Engineer: The target is an acyltransferase from Hansschlegelia.

Target sequence: MTDEPFDETDPRNNRVTYAGDRTDMPSVLAIGGDGNRVDLGSGGKLAGLQITVKGSRNRLTIGDGCILNGRIVIKGNGRTVRIGARTTFQHVTLYSVEGCDVTIGEDCMFSKRIEIRTSDSHSIIDRTTGLRLNRPGSVTIGDHVWIGLDAVVSKGVRIPEHSIVGAKSFVNKSFYEPYVLIAGVPAAIIRRNVDWDRRLLPFEAAPALREA

Starting minibinder: MDTKFKNDIIYHPEFDESLSDEEDLERLVRRAEEAAEAQGYDIDSPDFKASNYVAVEDENGEFTVRRIN

Co-folded model of the target and the binder:
């Protein structure tokens, strides 16, 4: 019992799978509706994660080796939230709401107090037409993305692979160029031709400085 | 209420949209814990492993806790 994989399907056809140590599963997983599927990768630590699924036929997939802390809220039907292998959240609140999806790639490193939202959750109204202006939109984050402390990723945003989102940035438009530093309120590319490493590498002077 | 009771799976809860998502989850976990205690489980025991159980809310709003086979 203690070492067996978790694979449970309830009478409403909601299924949860996890092949690792059950004590590493999310701290809370509340599933409403019918036909939802939560597939959790093994080899990670998910005990700091809380998950709410409101609706039916949604799928949450978390890849192997993820260490995730924070909250995932899915509100909708037929929605997909996917988090790739070896991605880490220090503390992230992720909202997949208003019929939108969220995709996060592999080997991402997200810091604390990060919010990812597919919707503003309220309406901005054009006073002339009476129509709502702030359409929700899916969020797509590529592989090997570092998101710094206190950043916000807004609705409909694409963040390219191998990029860095600077601390306290508000990302409210899509970026397509990989290997960039994106920062600011609102965020813009502030440096090109960069990458990042989880390791704290020794600092060395640039070659020109070493010659001085 | 201490929410350190880990690895709760709660099927078919009635969510309370008047609460924040965090408050609503804390409420649901507390109700699952109360149901487990009412069924005779000692949820504070080191021998109790929440990961071996699921909670289900029925049509009358009552929670039951059952062992995973």
């Amino acid at each position: 019992m203690t070492d067996e994989p978790f694979d449970e399907t309830d009478p409403r056809n909601n299924r949860v799978t996890y092949a690792g140590d059950r004590t590493d599963m999310p701290s809370v997983l509340a599933i409403g509706g019918d036909g939802n599927r939560v597939d959790l990768g093994s080899g990670g630590k998910l005990a700091g994660l809380q998950i709410t699924v409101k609706g039916s036929r949604n799928r949450l997939t978390i890849g192997d080796g993820c260490i995730l802390n924070g909250r995932i809220v899915i509100k909708g039907n037929g929605r997909t939230v996917r988090i790739g292998a070896r991605t880490t959240f220090q503390h992230v609140t992720l909202y997949s709401v208003e019929g939108c999806d969220v995709t996060i790639g592999e080997d991402c490193m997200f810091s604390k107090r990060i919010e990812i939202r597919t919707s503003d959750s309220h309406s901005i109204i054009d006073r002339t037409t009476g129509l709502r202006l702030n359409r929700p939109g899916s969020v797509t984050i590529g592989d090997h993305v570092w998101i710094g402390l206190d950043a916000v990723v807004s609705k409909g945003v694409r963040i390219p692979e191998h990029s860095i989102v600077g601390a306290k940035s508000f990302v409210n438009k899509s970026f397509y160029e990989p290997y960039v530093l994106i920062a600011g309120v609102p965020a813009a590319i502030i440096r090109r031709n960069v990458d990042w490493d989880r390791r704290l590498l020794p600092f060395e002077a640039a070659p020109a400085l070493r010659e001085a | 209420m201490d929410t350190k009771f880990k690895n709760d799976i709660i099927y078919h809860p009635e969510f309370d949209e008047s609460l924040s998502d965090e408050e609503d989850l804390e409420r649901l976990v507390r109700r699952a814990e109360e149901a487990a205690e009412a069924q005779g489980y000692d949820i504070d025991s080191p021998d109790f492993k929440a990961s071996n159980y699921v909670a289900v809310e029925d049509e009358n709003g009552e929670f039951t806790v059952r062992r995973i086979n």

Analyst: All structures and binding changes here are computed predictions, not observations.

Engineer: Do I to L at position 9 and L to W at position 25 improve complementarity? Binder I9 rests against target F6 and L29, and binder L25 against target V28 and Q50.

Analyst: No, predicted binding worsens sharply, with no reliable docked arrangement. Either reshaped side chain could be responsible.

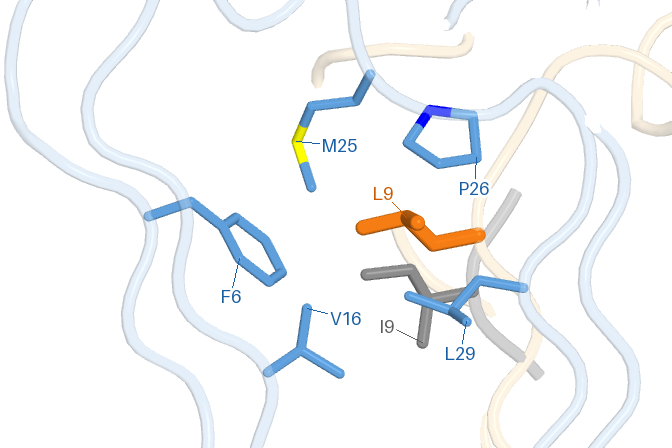
I to L at position 9 near target F6 and L29, with old side chains gray, new ones orange and target residues blue. Here and below, any dashes link polar atoms that lie close in one sampled model; the text counts only contacts that most of the models share.

Engineer: Would I to M at position 9 with I to T at position 10 stick better? Binder I10 touches target A30 and pairs its backbone with L29 and I31.

Analyst: No, modelled binding is much worse and the placement uncertain. Disturbing two neighbouring hydrophobic residues may undermine the strand pairing.

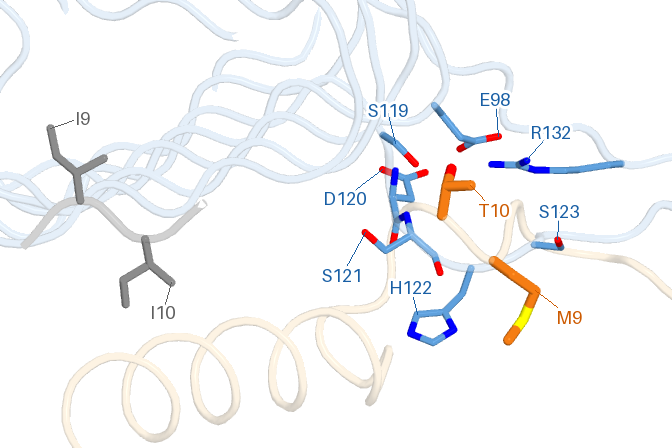
I to M at position 9 and I to T at position 10, overlaid on the parent's pose, with target S119, D120 and H122.

Engineer: Estimate the effect of I to A at position 10 alone, beside target A30.

Analyst: It likely impairs binding severely, and no dependable complex emerges. Alanine can make the same backbone hydrogen bonds, so isoleucine's bulk and strand preference probably matter.

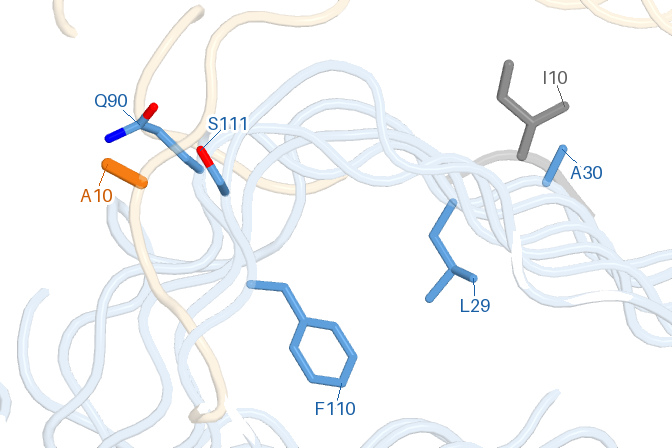
I to A at position 10, overlaid on the parent's pose, with target L29 and A30.

Engineer: How's binding affected by H to W at position 12? The histidine hydrogen-bonds to target D10, contacts R12 and pairs backbones with I31.

Analyst: Negatively, in the prediction. Tryptophan keeps the pairing and adds contact with target P11, but loses the hydrogen bond to D10, which seems worth more than extra surface.

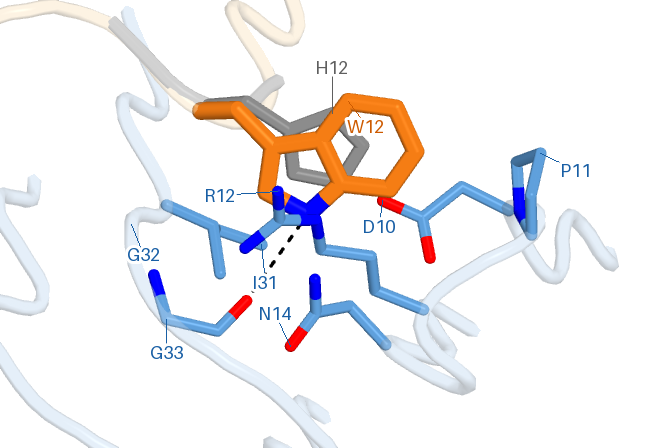
H to W at position 12, with target D10, P11 and R12.

Engineer: Do F to L at position 5 and Y to L at position 11 improve the fit? Binder F5 grazes target S27, while Y11 lies against target E8, D10, N14 and I31.

Analyst: No, computed binding worsens. Binder L5 makes no lasting contact, and L11 only brushes target I31. Losing tyrosine's broad coverage is the likelier cause, though the edits aren't separated.

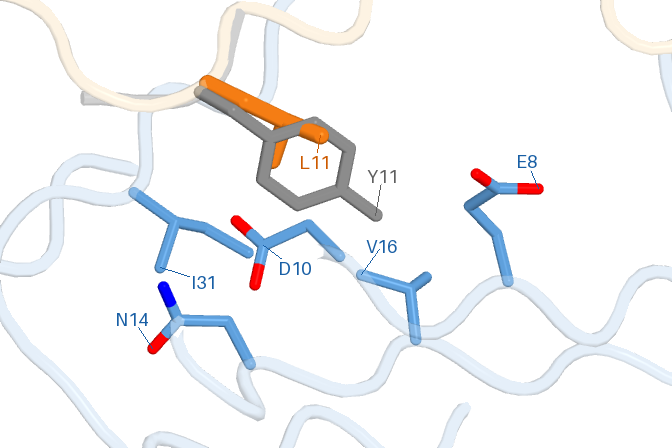
Y to L at position 11, with target E8, D10, N14 and I31.

Engineer: Would E to R at position 17 with V to T at position 29 tighten binding? Binder E17 forms a salt bridge with target K54, and V29 touches target V28.

Analyst: No, predicted binding falls steeply, without a credible pose. Arginine may repel the lysine, and threonine may spoil a hydrophobic contact.

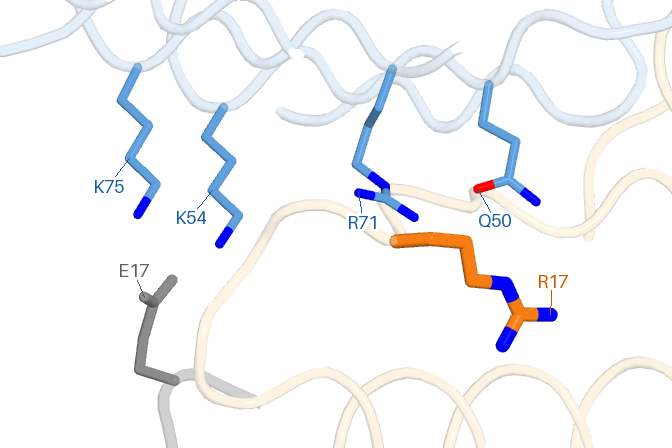
E to R at position 17, overlaid on the parent's pose, with target K54 and K75.

Engineer: Estimate I to F at position 9 with I to W at position 10, the binder residues against target F6, L29 and A30.

Analyst: They likely impair binding greatly, leaving the docking unresolved. Two large rings may crowd the paired strands.

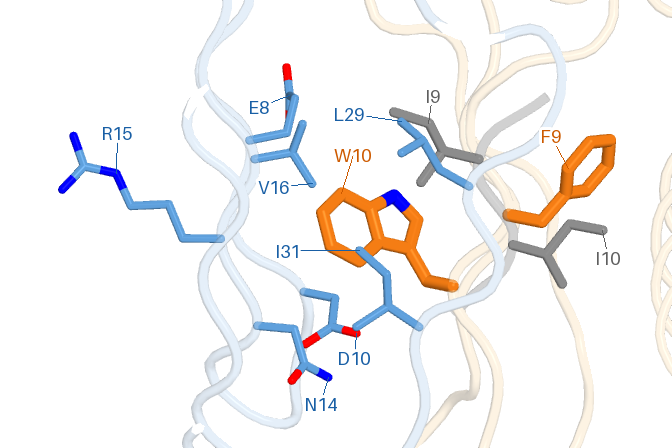
I to F at position 9 and I to W at position 10, with target V16, L29 and I31.

Engineer: How's binding affected by N to G at position 7 and R to M at position 67? Binder N7 touches target T23 and hydrogen-bonds to the backbone of M25, P26 and S27. R67 has no stable contact.

Analyst: Positively, by prediction, so this becomes the parent sequence. Glycine only skims target P26 and S27, and binder M67 makes no steady contact. However, binder I9 gains target M25, Y11 gains V16, and N52 bonds to R22's backbone. Glycine may let the strand settle differently, but neither edit is isolated.

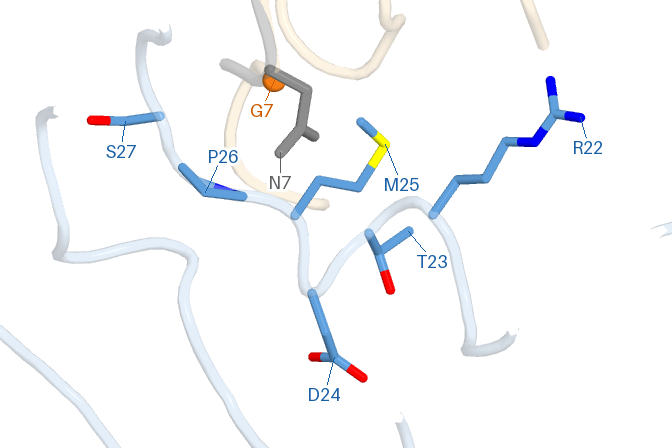
N to G at position 7, with target T23, M25, P26 and S27.

Engineer: Does I to L at position 9 alone improve complementarity? That isoleucine now sits against target F6 and M25.

Analyst: No, modelled binding worsens greatly. Leucine reaches target F6, E8, V16 and L29, while binder F15 loses target G32 and N52 loses its backbone bond to R22. Isoleucine's branching near the backbone may hold the strand better.

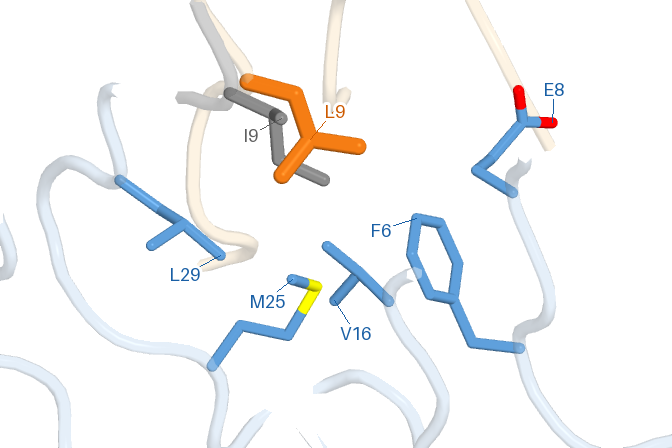
I to L at position 9, with target F6, V16, M25 and L29.

Engineer: Would Y to E at position 11 stick better? The tyrosine covers target D10, N14, V16 and I31.

Analyst: No, expected binding is far worse, with no trustworthy pose. Glutamate removes the ring and brings negative charge near target D10, both plausibly costly.

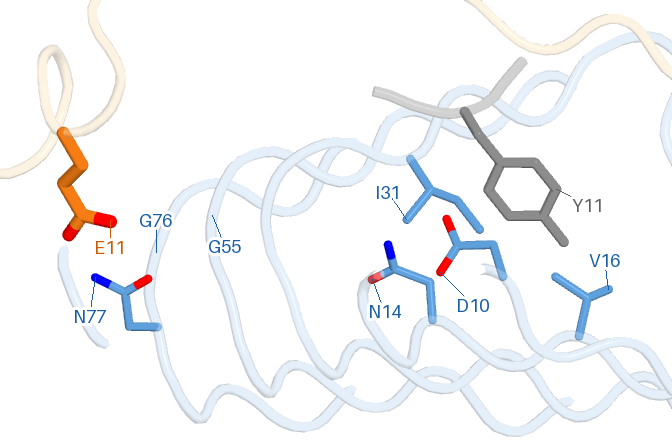
Y to E at position 11, overlaid on the parent's pose, with target D10, V16 and I31.

Engineer: Estimate F to W at position 15 with V to Y at position 54. Binder F15 contacts target A30, G32, T52 and K54; binder V54 grazes target E8.

Analyst: They likely impair binding badly. Tryptophan loses target G32, the new tyrosine still only grazes E8, and binder I9, Y11 and N52 lose their recent gains. The larger ring may shift the binder, though either edit could contribute.

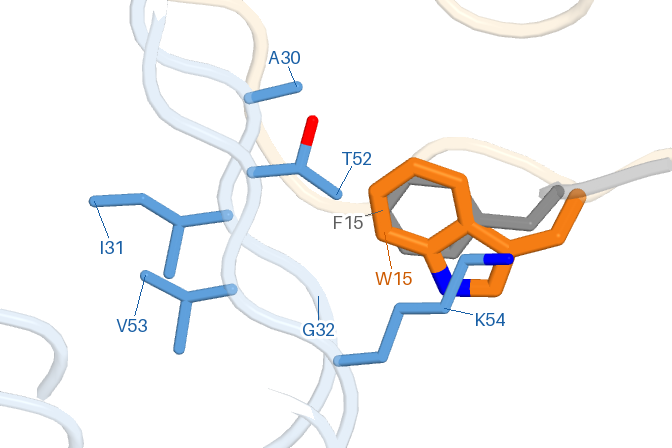
F to W at position 15, with target A30, G32, T52 and K54.

Engineer: How's binding affected by N to D at position 52, which hydrogen-bonds to target R22's backbone?

Analyst: Negatively, as computed. Aspartate forms a salt bridge with R22, and binder G7 pairs with target S27, but Y11 loses target V16 and I68 loses a backbone bond to R22. The charge pair apparently doesn't repay those losses.

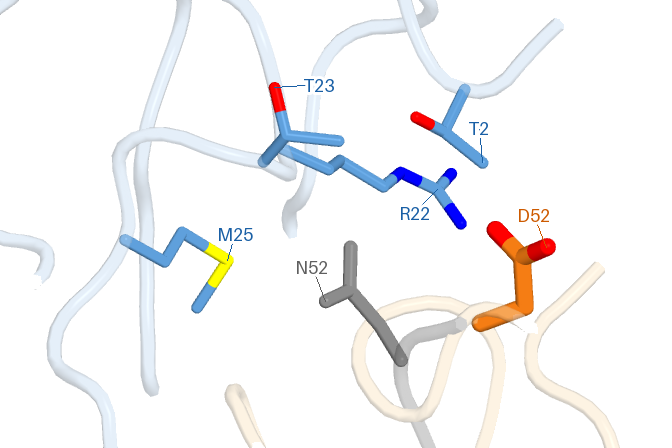
N to D at position 52, with target R22.

Engineer: Do I to M at position 10 and I to V at position 68 improve the fit? Binder I10 lies on target A30; I68 touches target F6 and bonds through its backbone to R22.

Analyst: No, predicted binding drops heavily, and the pose is unreliable. That fits a need for isoleucine at position 10, although shortening residue 68 may also hurt.

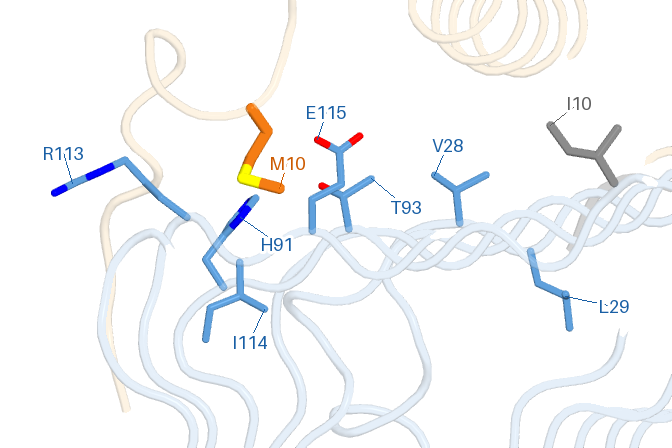
I to M at position 10, overlaid on the parent's pose, with target V28 and L29.

Engineer: Would D to N at position 2 with D to I at position 8 stick better? Binder D2 has no regular contact; D8 pairs backbones with target S27 and L29.

Analyst: Yes, modelled binding improves, and both edits enter the parent sequence. The contacts are unchanged and don't explain it. Isoleucine's greater strand preference might help, as might removing negative charge.

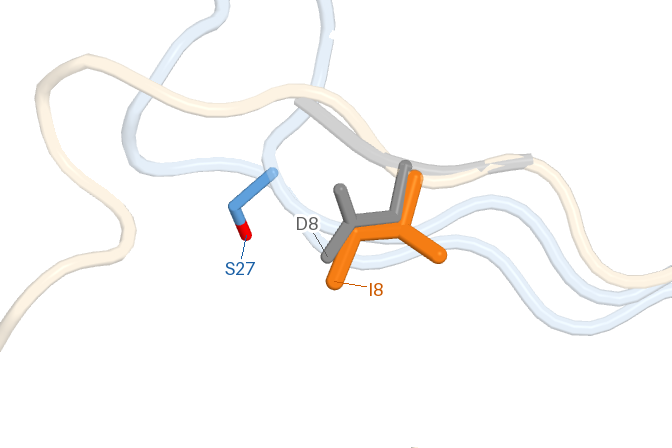
D to I at position 8, with target S27.

Engineer: Estimate E to K at position 22 with L to F at position 25. Binder E22 forms a salt bridge with target R71, and L25 meets target V28 and Q50.

Analyst: They likely impair binding substantially. Phenylalanine keeps both contacts, while lysine lies against R71 without the bridge. I suspect charge repulsion, but can't exclude the ring's bulk.

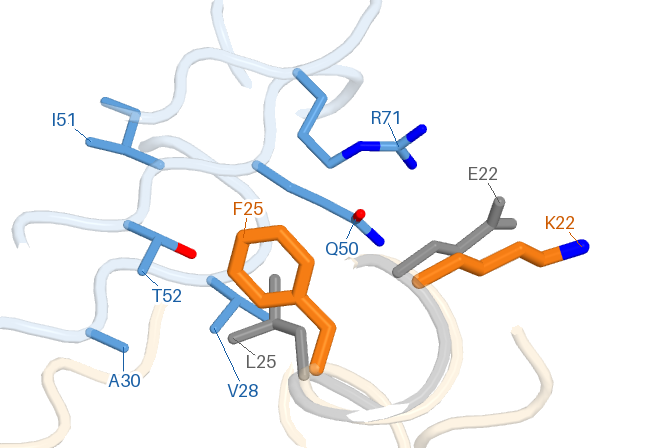
E to K at position 22 and L to F at position 25, with target V28, Q50 and R71.

Engineer: How's binding affected by F to Y at position 15, against target A30, G32, T52 and K54?

Analyst: Positively, in the prediction, and the parent sequence takes it. Tyrosine still contacts target G32, T52 and K54, and hydrogen-bonds to the backbone of A30, G32 and V53. Binder I8 gains target V28 and H12 packs against D10, while L25 loses Q50. The hydroxyl probably anchors the ring.

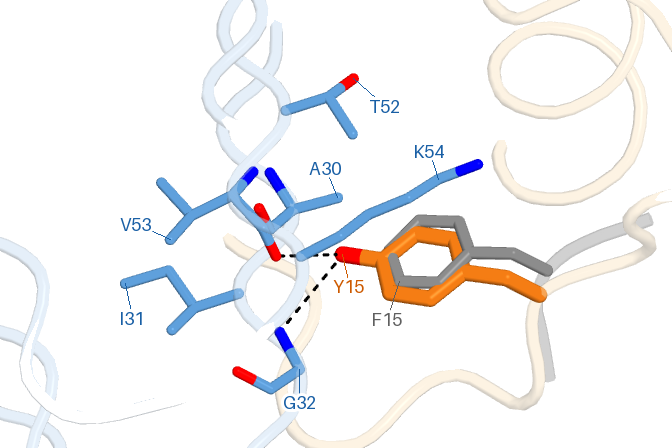
F to Y at position 15, with target A30, G32 and V53.

Engineer: Does Y to G at position 15, in that same site, improve complementarity?

Analyst: No, computed binding is far worse. Glycine holds no lasting contact, and small gains along the binder's strand apparently can't replace the ring and its hydrogen bonds.

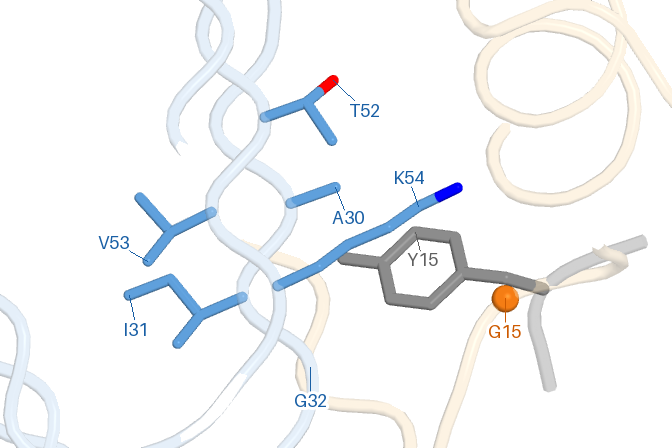
Y to G at position 15, with target G32, T52 and K54.

Engineer: Would G to E at position 7 with E to L at position 17 bind better? Binder G7 skims target P26 and S27; E17 pairs with target K54.

Analyst: No, predicted binding weakens greatly. The new glutamate contacts target R22 and M25, but leucine gives up the salt bridge. Binder I9 also loses target M25 and L29, and Y11 loses V16. Either the missing charge pair or a displaced strand could explain it.

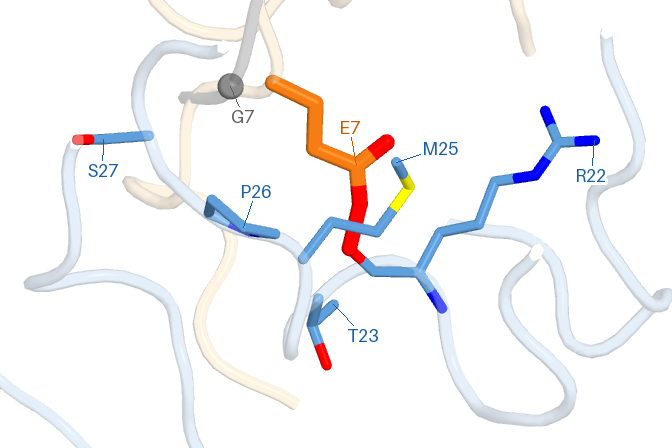
G to E at position 7, with target R22 and M25.

Engineer: Which design is best overall, and what does this target want?

Analyst: The best carries D to N at position 2, N to G at position 7, D to I at position 8, F to Y at position 15 and R to M at position 67. Its interface is confidently modelled, and predicted binding is far better than at the start.

Final sequence: MNTKFKGIIIYHPEYDESLSDEEDLERLVRRAEEAAEAQGYDIDSPDFKASNYVAVEDENGEFTVRMIN

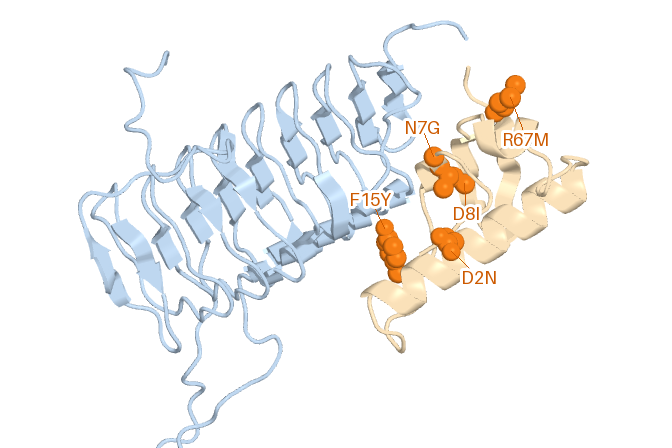
The final complex, with the target pale blue, the binder pale orange and side chains differing from the start as orange spheres.

Analyst: The predictions favor a binder strand paired with target S27, L29 and I31, with isoleucine at binder positions 9 and 10. Glycine at 7 and isoleucine at 8 fit too, though each arrived with another edit.

On the binder, they favor tyrosine at 11 over target V16 and I31, histidine at 12 bonding to target D10, and tyrosine at 15 for both packing and backbone hydrogen bonds. Acidic residues at 17, 21 and 22 complement target K54, K75 and R71, and aliphatic ones at 25 and 29 cover V28, though these were never varied singly. Neutral asparagine is preferred to aspartate at 52.

The predictions argue against replacing isoleucine 9 or 10, even conservatively, stripping the rings from 11 or 15, putting tryptophan at 12, or facing the target's basic patch with positive charge.